The target is a zinc/iron-chelating domain-containing protein from Acidobacteriota. Its binding site combines a helical surface with neighbouring loops, and the design facing it is a 64-residue minibinder.

Target: MKPLTKTKALAKLKKMKTNYQRFVRDEYEHKAKDCLTCEVQGICCTDAHFVNVHITRLEAVAITKALEKLDRATLEIVYQRVSETIEKYDLNDSGDTLEKKFACPLFEKGTGCLVHKEGKPLPCITHACYENKEDLPPNTVQLKRESAVELLNTRTFGNAWNWLPLPVWIRKIATERTENTEGLKSGLKI

Starting binder: NEALREFIEEAREIAAQGEIDLRAAMSSEESEEEQLETYPTILRFYIFKLIQLIKQYLSYLRNQ

Co-folded model of the target and the binder:
Amino acid sequence: MKPLTKTKALAKLKKMKTNYQRFVRDEYEHKAKDCLTCEVQGICCTDAHFVNVHITRLEAVAITKALEKLDRATLEIVYQRVSETIEKYDLNDSGDTLEKKFACPLFEKGTGCLVHKEGKPLPCITHACYENKEDLPPNTVQLKRESAVELLNTRTFGNAWNWLPLPVWIRKIATERTENTEGLKSGLKI
Amino acid sequence: NEALREFIEEAREIAAQGEIDLRAAMSSEESEEEQLETYPTILRFYIFKLIQLIKQYLSYLRNQ
């Protein structure tokens, strides 16, 4: 498998997600209710009974880059919510996380999803409020794109399985960046 | 028993999409070396999805 640089992988991921969002919009979303008129805006992101978004490392890097465009105060609040979400819902990077649900820490009251325009996870791209069950995108539509993300992630970071709950990955990337920064400073001590 | 039917239908969908993606990986214009690395990656992903579905169904049964 030909390796990818992080920069190339992020560009391919962005292109694939943009094309996927257009595909879902053109083929399915005309059958769905308009989220702008939704009486319960944000419930699909914050209702812990339904949210079970798992992402790859590559997706977490993309989300982190999108979050870094926020002002510092907002970003600190988001990372605090990430930590609180991990603790509240007992999320971890070991054991069985597949049944765990959580309220998404990236939803902001008054603003909406903080990665709506860039970094959106695949289940969030696919999701809409459909009145008729037959109008829902089939699972295979998302599965195909998840398989493509797995390939991009493997070409960038290697073969290790790394689909984890979104908050877990966001914290892991943040921790890696802090350790890299402190490691550069600490490198003079060692 | 509707839960069992839904489980079987979803399993069939995962397997069918897996077959399509694996065939596409084998028939691509990529080199034989790239196909050998791409095929196990896709296979692992679909096996994981089937395991995930099975665990969800077993959890459902325990909570009945």

Initially, the binder's second helix lies along the target from Leu143 to Thr154 and reaches the loops carrying Leu98 and Trp161, while its first helix meets the area around target Asn139. All structures and binding effects here are computed and would need confirming by experiment.

Trial 1 makes the mutation I51E in the second helix, where Ile51 has no stable target contact. Predicted binding by this variant surpasses that of the starting design, so it becomes the current lead. Glu51 only grazes target Leu98, which hardly explains the gain. Elsewhere, binder Glu6 gains a salt bridge to target Lys133, and binder Glu34 a backbone hydrogen bond to target Met1.

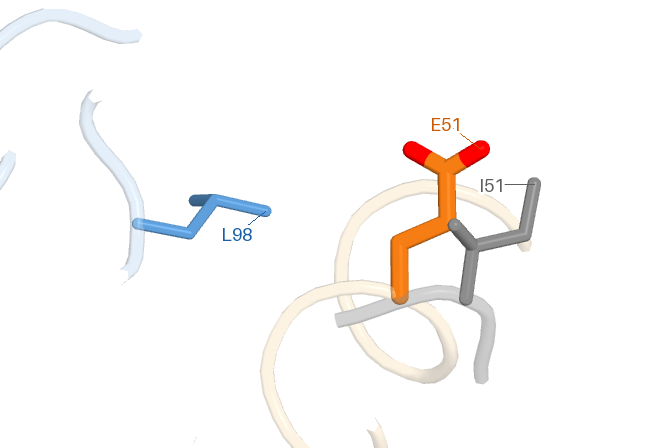
I51E beside target Leu98, with the old side chain gray, the new one orange and target residues blue. Here and below, any dashes link polar atoms that lie close in one sampled model; some don't hold up in repeat predictions, and the text doesn't count them.

Trial 2 is E6K/I14L/T38I. Binder Glu6 pairs with target Lys133, Ile14 rests on target Leu143, and Thr38 brushes target Met1 and Leu151. With these mutations, the binder is expected to bind about as tightly, so the lead stays. Leu14 keeps its contact and Ile38 sits more snugly, but Lys6 loses the salt bridge. The effects may cancel, or each may be small.

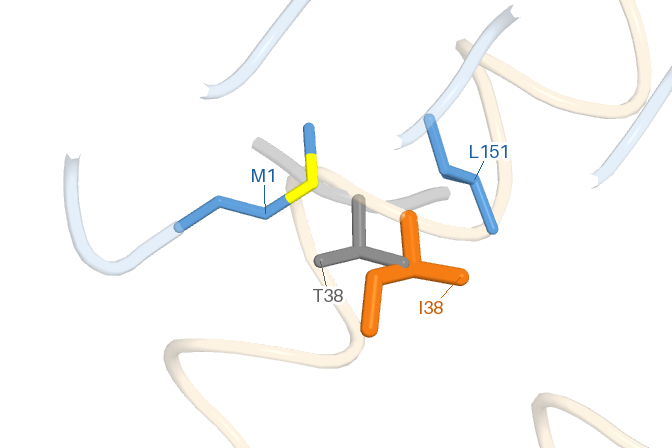
T38I with target Met1 and Leu151.

Trial 3, E6W, replaces only that partner of target Lys133. With tryptophan there, the binder's modelled grip holds roughly steady, and the mutation is not kept. Trp6 finds no lasting contact, suggesting that this salt bridge contributes little.

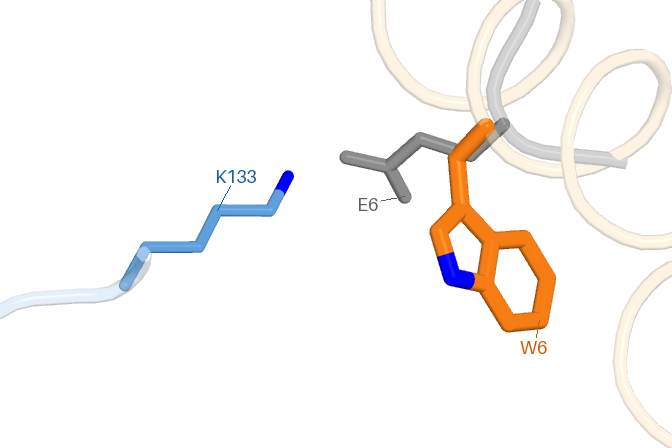
E6W with target Lys133.

Trial 4 is T41V/F48H/K55F. Binder Thr41 touches target Met1, Glu150, Leu151 and Thr154; Phe48 lies against target Leu98, Trp161 and Trp163; and Lys55 pairs with target Asp96. Computed binding by the variant resembles that of the current lead, which stays. Val41 keeps most contacts, His48 retains only target Trp161, and Phe55 gives up the salt bridge. A helpful mutation could be masking a harmful one.

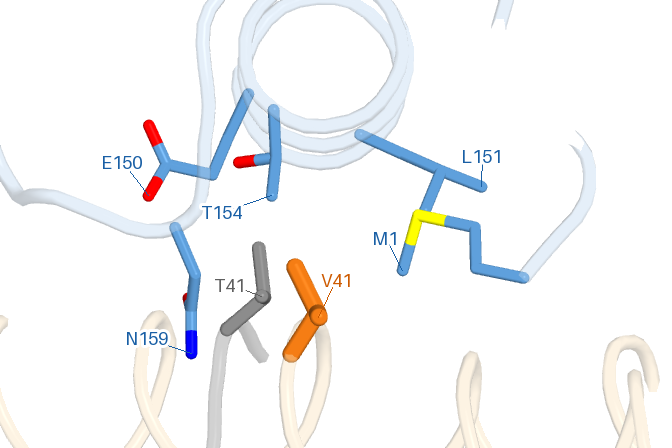
T41V among target Met1, Glu150, Leu151, Thr154 and Asn159.

Trial 5, T41L/F45R/R62K, changes binder Thr41 again, along with Phe45, which lies across target Leu143, Glu146, Ser147, Glu150 and Trp163, and Arg62, which pairs with target Glu99. The binder is expected to bind far less tightly, and the set is dropped. There is no reliable bound structure to inspect. Burying a charge in place of the central ring is a plausible cause, though the other mutations may contribute.

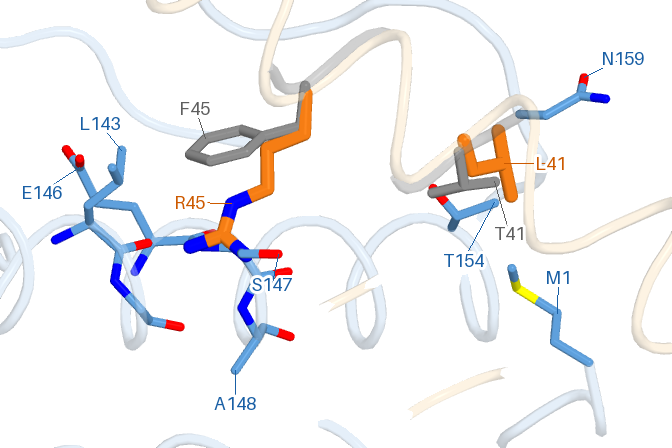
F45R and T41L overlaid on the earlier design's pose, near target Met1, Leu143, Glu146, Ser147 and Thr154.

Trial 6 is E37D/R44F. Binder Glu37 hydrogen-bonds to the target backbone at Met1, while Arg44 does so at Asn159 and leans on target Trp161. With both mutations present, the predicted hold loosens, and neither is kept. Asp37 preserves its bond, but Phe44 makes no steady contact. That points to losing the arginine, whose hydrogen bonding a phenyl ring cannot supply.

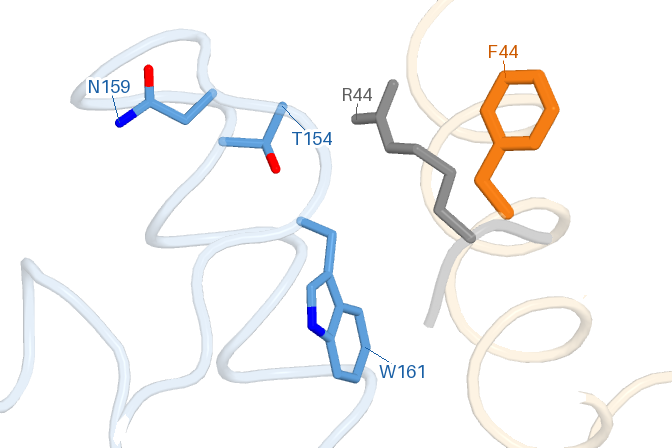
R44F with target Thr154, Asn159 and Trp161.

Trial 7, Q52K, replaces a second-helix glutamine resting on target Leu98. Predicted binding surpasses that of the current lead, and Q52K is carried forward. Binder Lys52 keeps that contact and hydrogen-bonds to both the backbone and side chain of target Asn52, which also gains a bond from binder Gln56. Lysine's longer reach probably brings its amino group to this loop's acceptors.

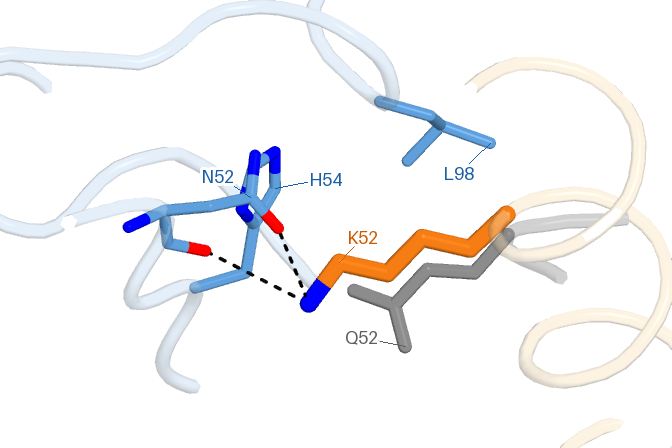
Q52K with target Asn52, His54 and Leu98.

Trial 8 is R44L/K49E/K52M. In the lead, binder Arg44 and Lys49 form salt bridges to target Glu150 and Glu146 respectively, and Lys52 bonds to target Asn52. With this set, the binder is expected to bind much less tightly, so the lead stands. The variant cannot be placed on the target with confidence. Removing three positive charges and putting an acid beside target Glu146 likely spoils the charge match.

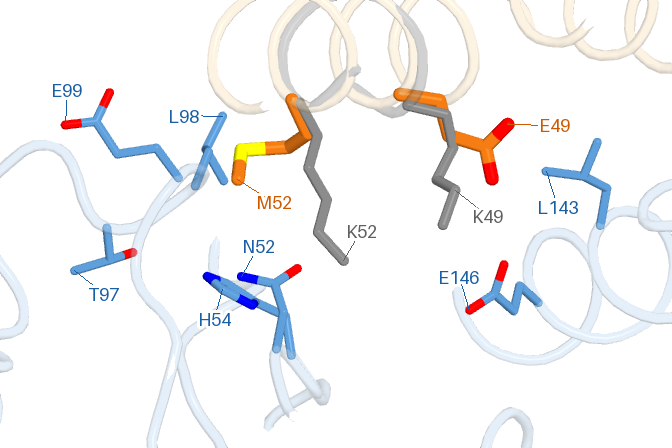
K52M and K49E overlaid on the earlier design's pose, near target Asn52, His54, Leu98, Leu143 and Glu146.

Trial 9, E37Q, neutralizes a binder glutamate lying against target Met1. With glutamine present, the computed hold is about the same, and the lead is unchanged. Gln37 makes the same contact, so the charge appears unnecessary.

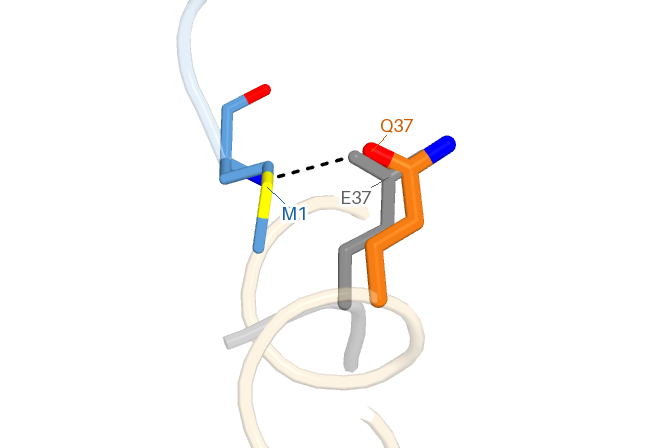
E37Q with target Met1.

Trial 10 is D21E/F48Y/Q56N. Binder Asp21, in the first helix, hydrogen-bonds to target Ser147; Phe48 meets target Leu98, Trp161 and Trp163; and Gln56 bonds to target Asn52. Modelled binding exceeds that of the current lead, and all three are kept. Glu21 retains its bond, and Tyr48 stays against target Leu98 and Trp163. Binder Asn56 now bonds to target Asn52, Lys101 and the Leu98 backbone. That richer network may help, but no mutation is tested alone.

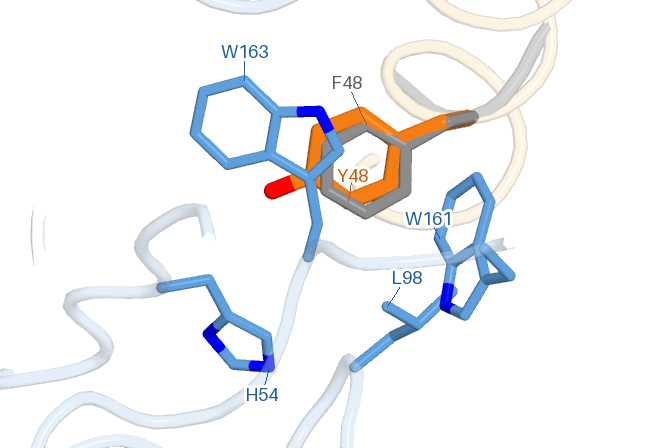
F48Y with target His54, Leu98, Trp161 and Trp163.

Trial 11 is P40S/T41V. Binder Pro40 has no stable target contact, while Thr41 sits among target Met1, Glu150, Leu151 and Thr154. With the pair present, the binder's hold is predicted to tighten, making this the current lead. Ser40 also stays clear of the target and Val41 has the same neighbours, so contacts do not explain the result. Valine may suit this largely nonpolar patch, and removing proline may ease helix formation.

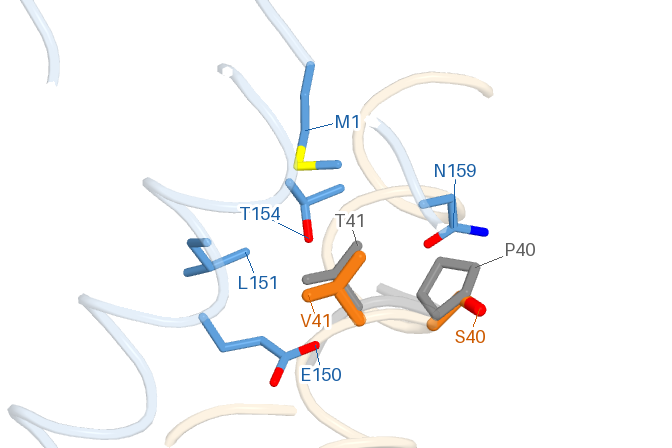
T41V and P40S with target Met1, Glu150, Leu151, Thr154 and Asn159.

Trial 12, K52R, swaps the binder lysine that now bonds to target Asn52 and His54 and touches Leu98. Predicted binding resembles that of the current lead, so lysine stays. Arg52 keeps the bonds to target Asn52 but loses the His54 bond and Leu98 contact. Either long, positive hydrogen-bond donor seems to serve.

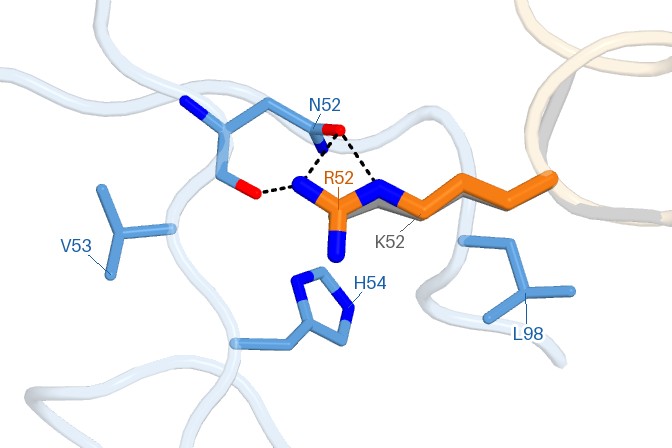
K52R with target Asn52, Val53, His54 and Leu98.

Trial 13 is R44E/R62Y. Binder Arg44 engages target Glu150, Asn159 and Trp161, and Arg62 pairs with target Glu99. With these mutations, the binder is expected to bind far less tightly, and both are discarded. No dependable bound arrangement emerges. Glu44 would probably repel target Glu150, though losing the second salt bridge may also matter.

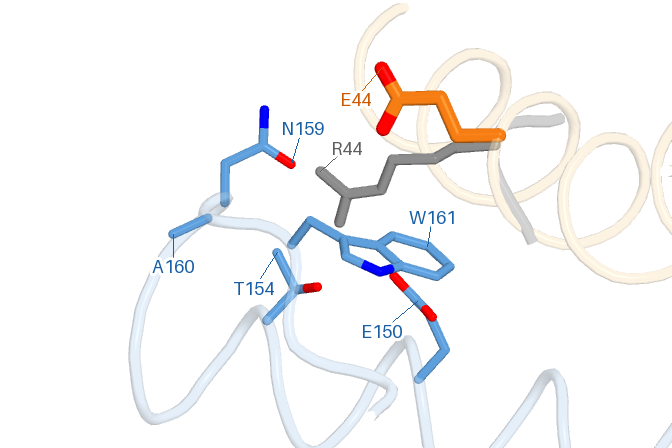
R44E overlaid on the earlier design's pose, near target Glu150, Thr154, Asn159 and Trp161.

Trial 14, E10Q/E21L, alters the first helix, where Glu10 skims target Asn139 and Glu21 touches target Lys144 and bonds to Ser147. With both present, the modelled hold loosens, and the lead stays. Gln10 behaves much as before, whereas Leu21 only brushes target Ser147. Losing the polar contact at position 21 is the likelier cause.

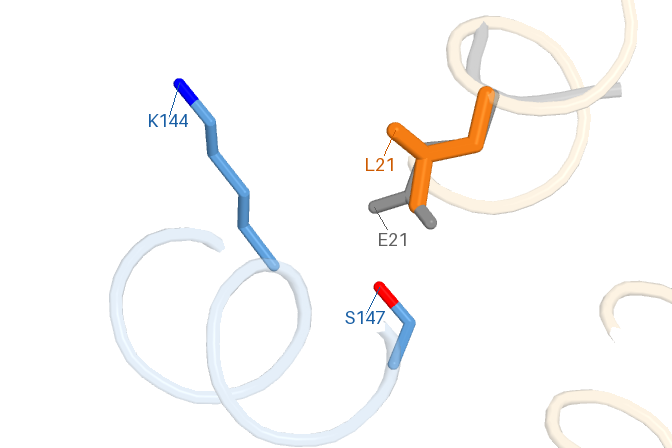
E21L with target Lys144 and Ser147.

Trial 15 is E37F/K49W. Binder Glu37 bonds to the backbone of target Met1, and Lys49 lies over target Leu143 while pairing with Glu146. Computed binding trails that of the current lead, so the pair is dropped. Phe37 spreads over target Met1, Leu151, Thr154 and Arg155, and Trp49 covers target Leu143 and Glu146, but the hydrogen bond and salt bridge disappear. Binder Gln17, Val41 and Ile42 also lose contacts, suggesting that the bulky rings disturb the fit.

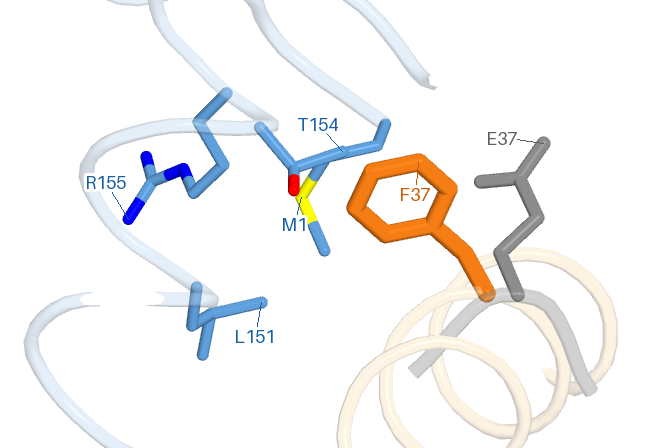
E37F with target Met1, Leu151, Thr154 and Arg155.

The best design overall comes from trial 11. It carries D21E/P40S/T41V/F48Y/I51E/Q52K/Q56N and is predicted to bind far better than the start, with a confidently modelled interface.

Final binder: NEALREFIEEAREIAAQGEIELRAAMSSEESEEEQLETYSVILRFYIYKLEKLIKNYLSYLRNQ

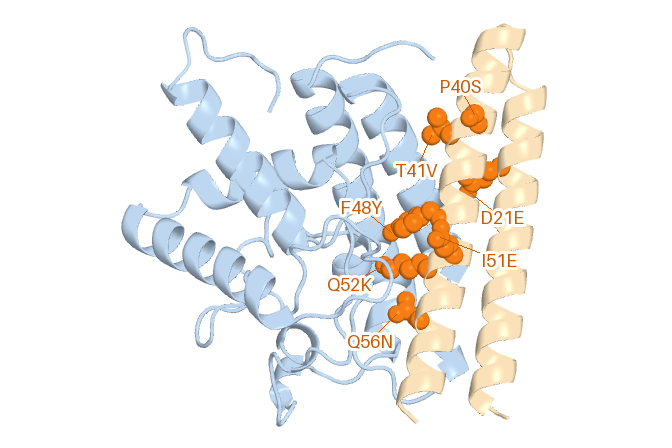
The final complex, with the target pale blue, the binder pale orange and side chains that differ from the start as orange spheres.

For this target, the predictions favor a second helix with a nonpolar centre flanked by positive charges. Binder Val41, Phe45 and Tyr48 supply the centre: a compact side chain by target Leu151, then aromatic rings reaching the target's tryptophans. Binder Arg44 and Lys49 match target Glu150 and Glu146. Further along, the predictions favor lysine or arginine at binder position 52 and a polar amide at 56 for the loop around target Asn52. Glutamate is preferred over isoleucine at 51, for unclear reasons, and position 21 appears to want a hydrogen-bond partner for target Ser147.

The charges at binder positions 6 and 37 look dispensable. The predictions argue against replacing Arg44, putting a charge at 45, an acid or bulky ring at 49, or leucine at 21, although each of those warnings rests on variants carrying more than one mutation.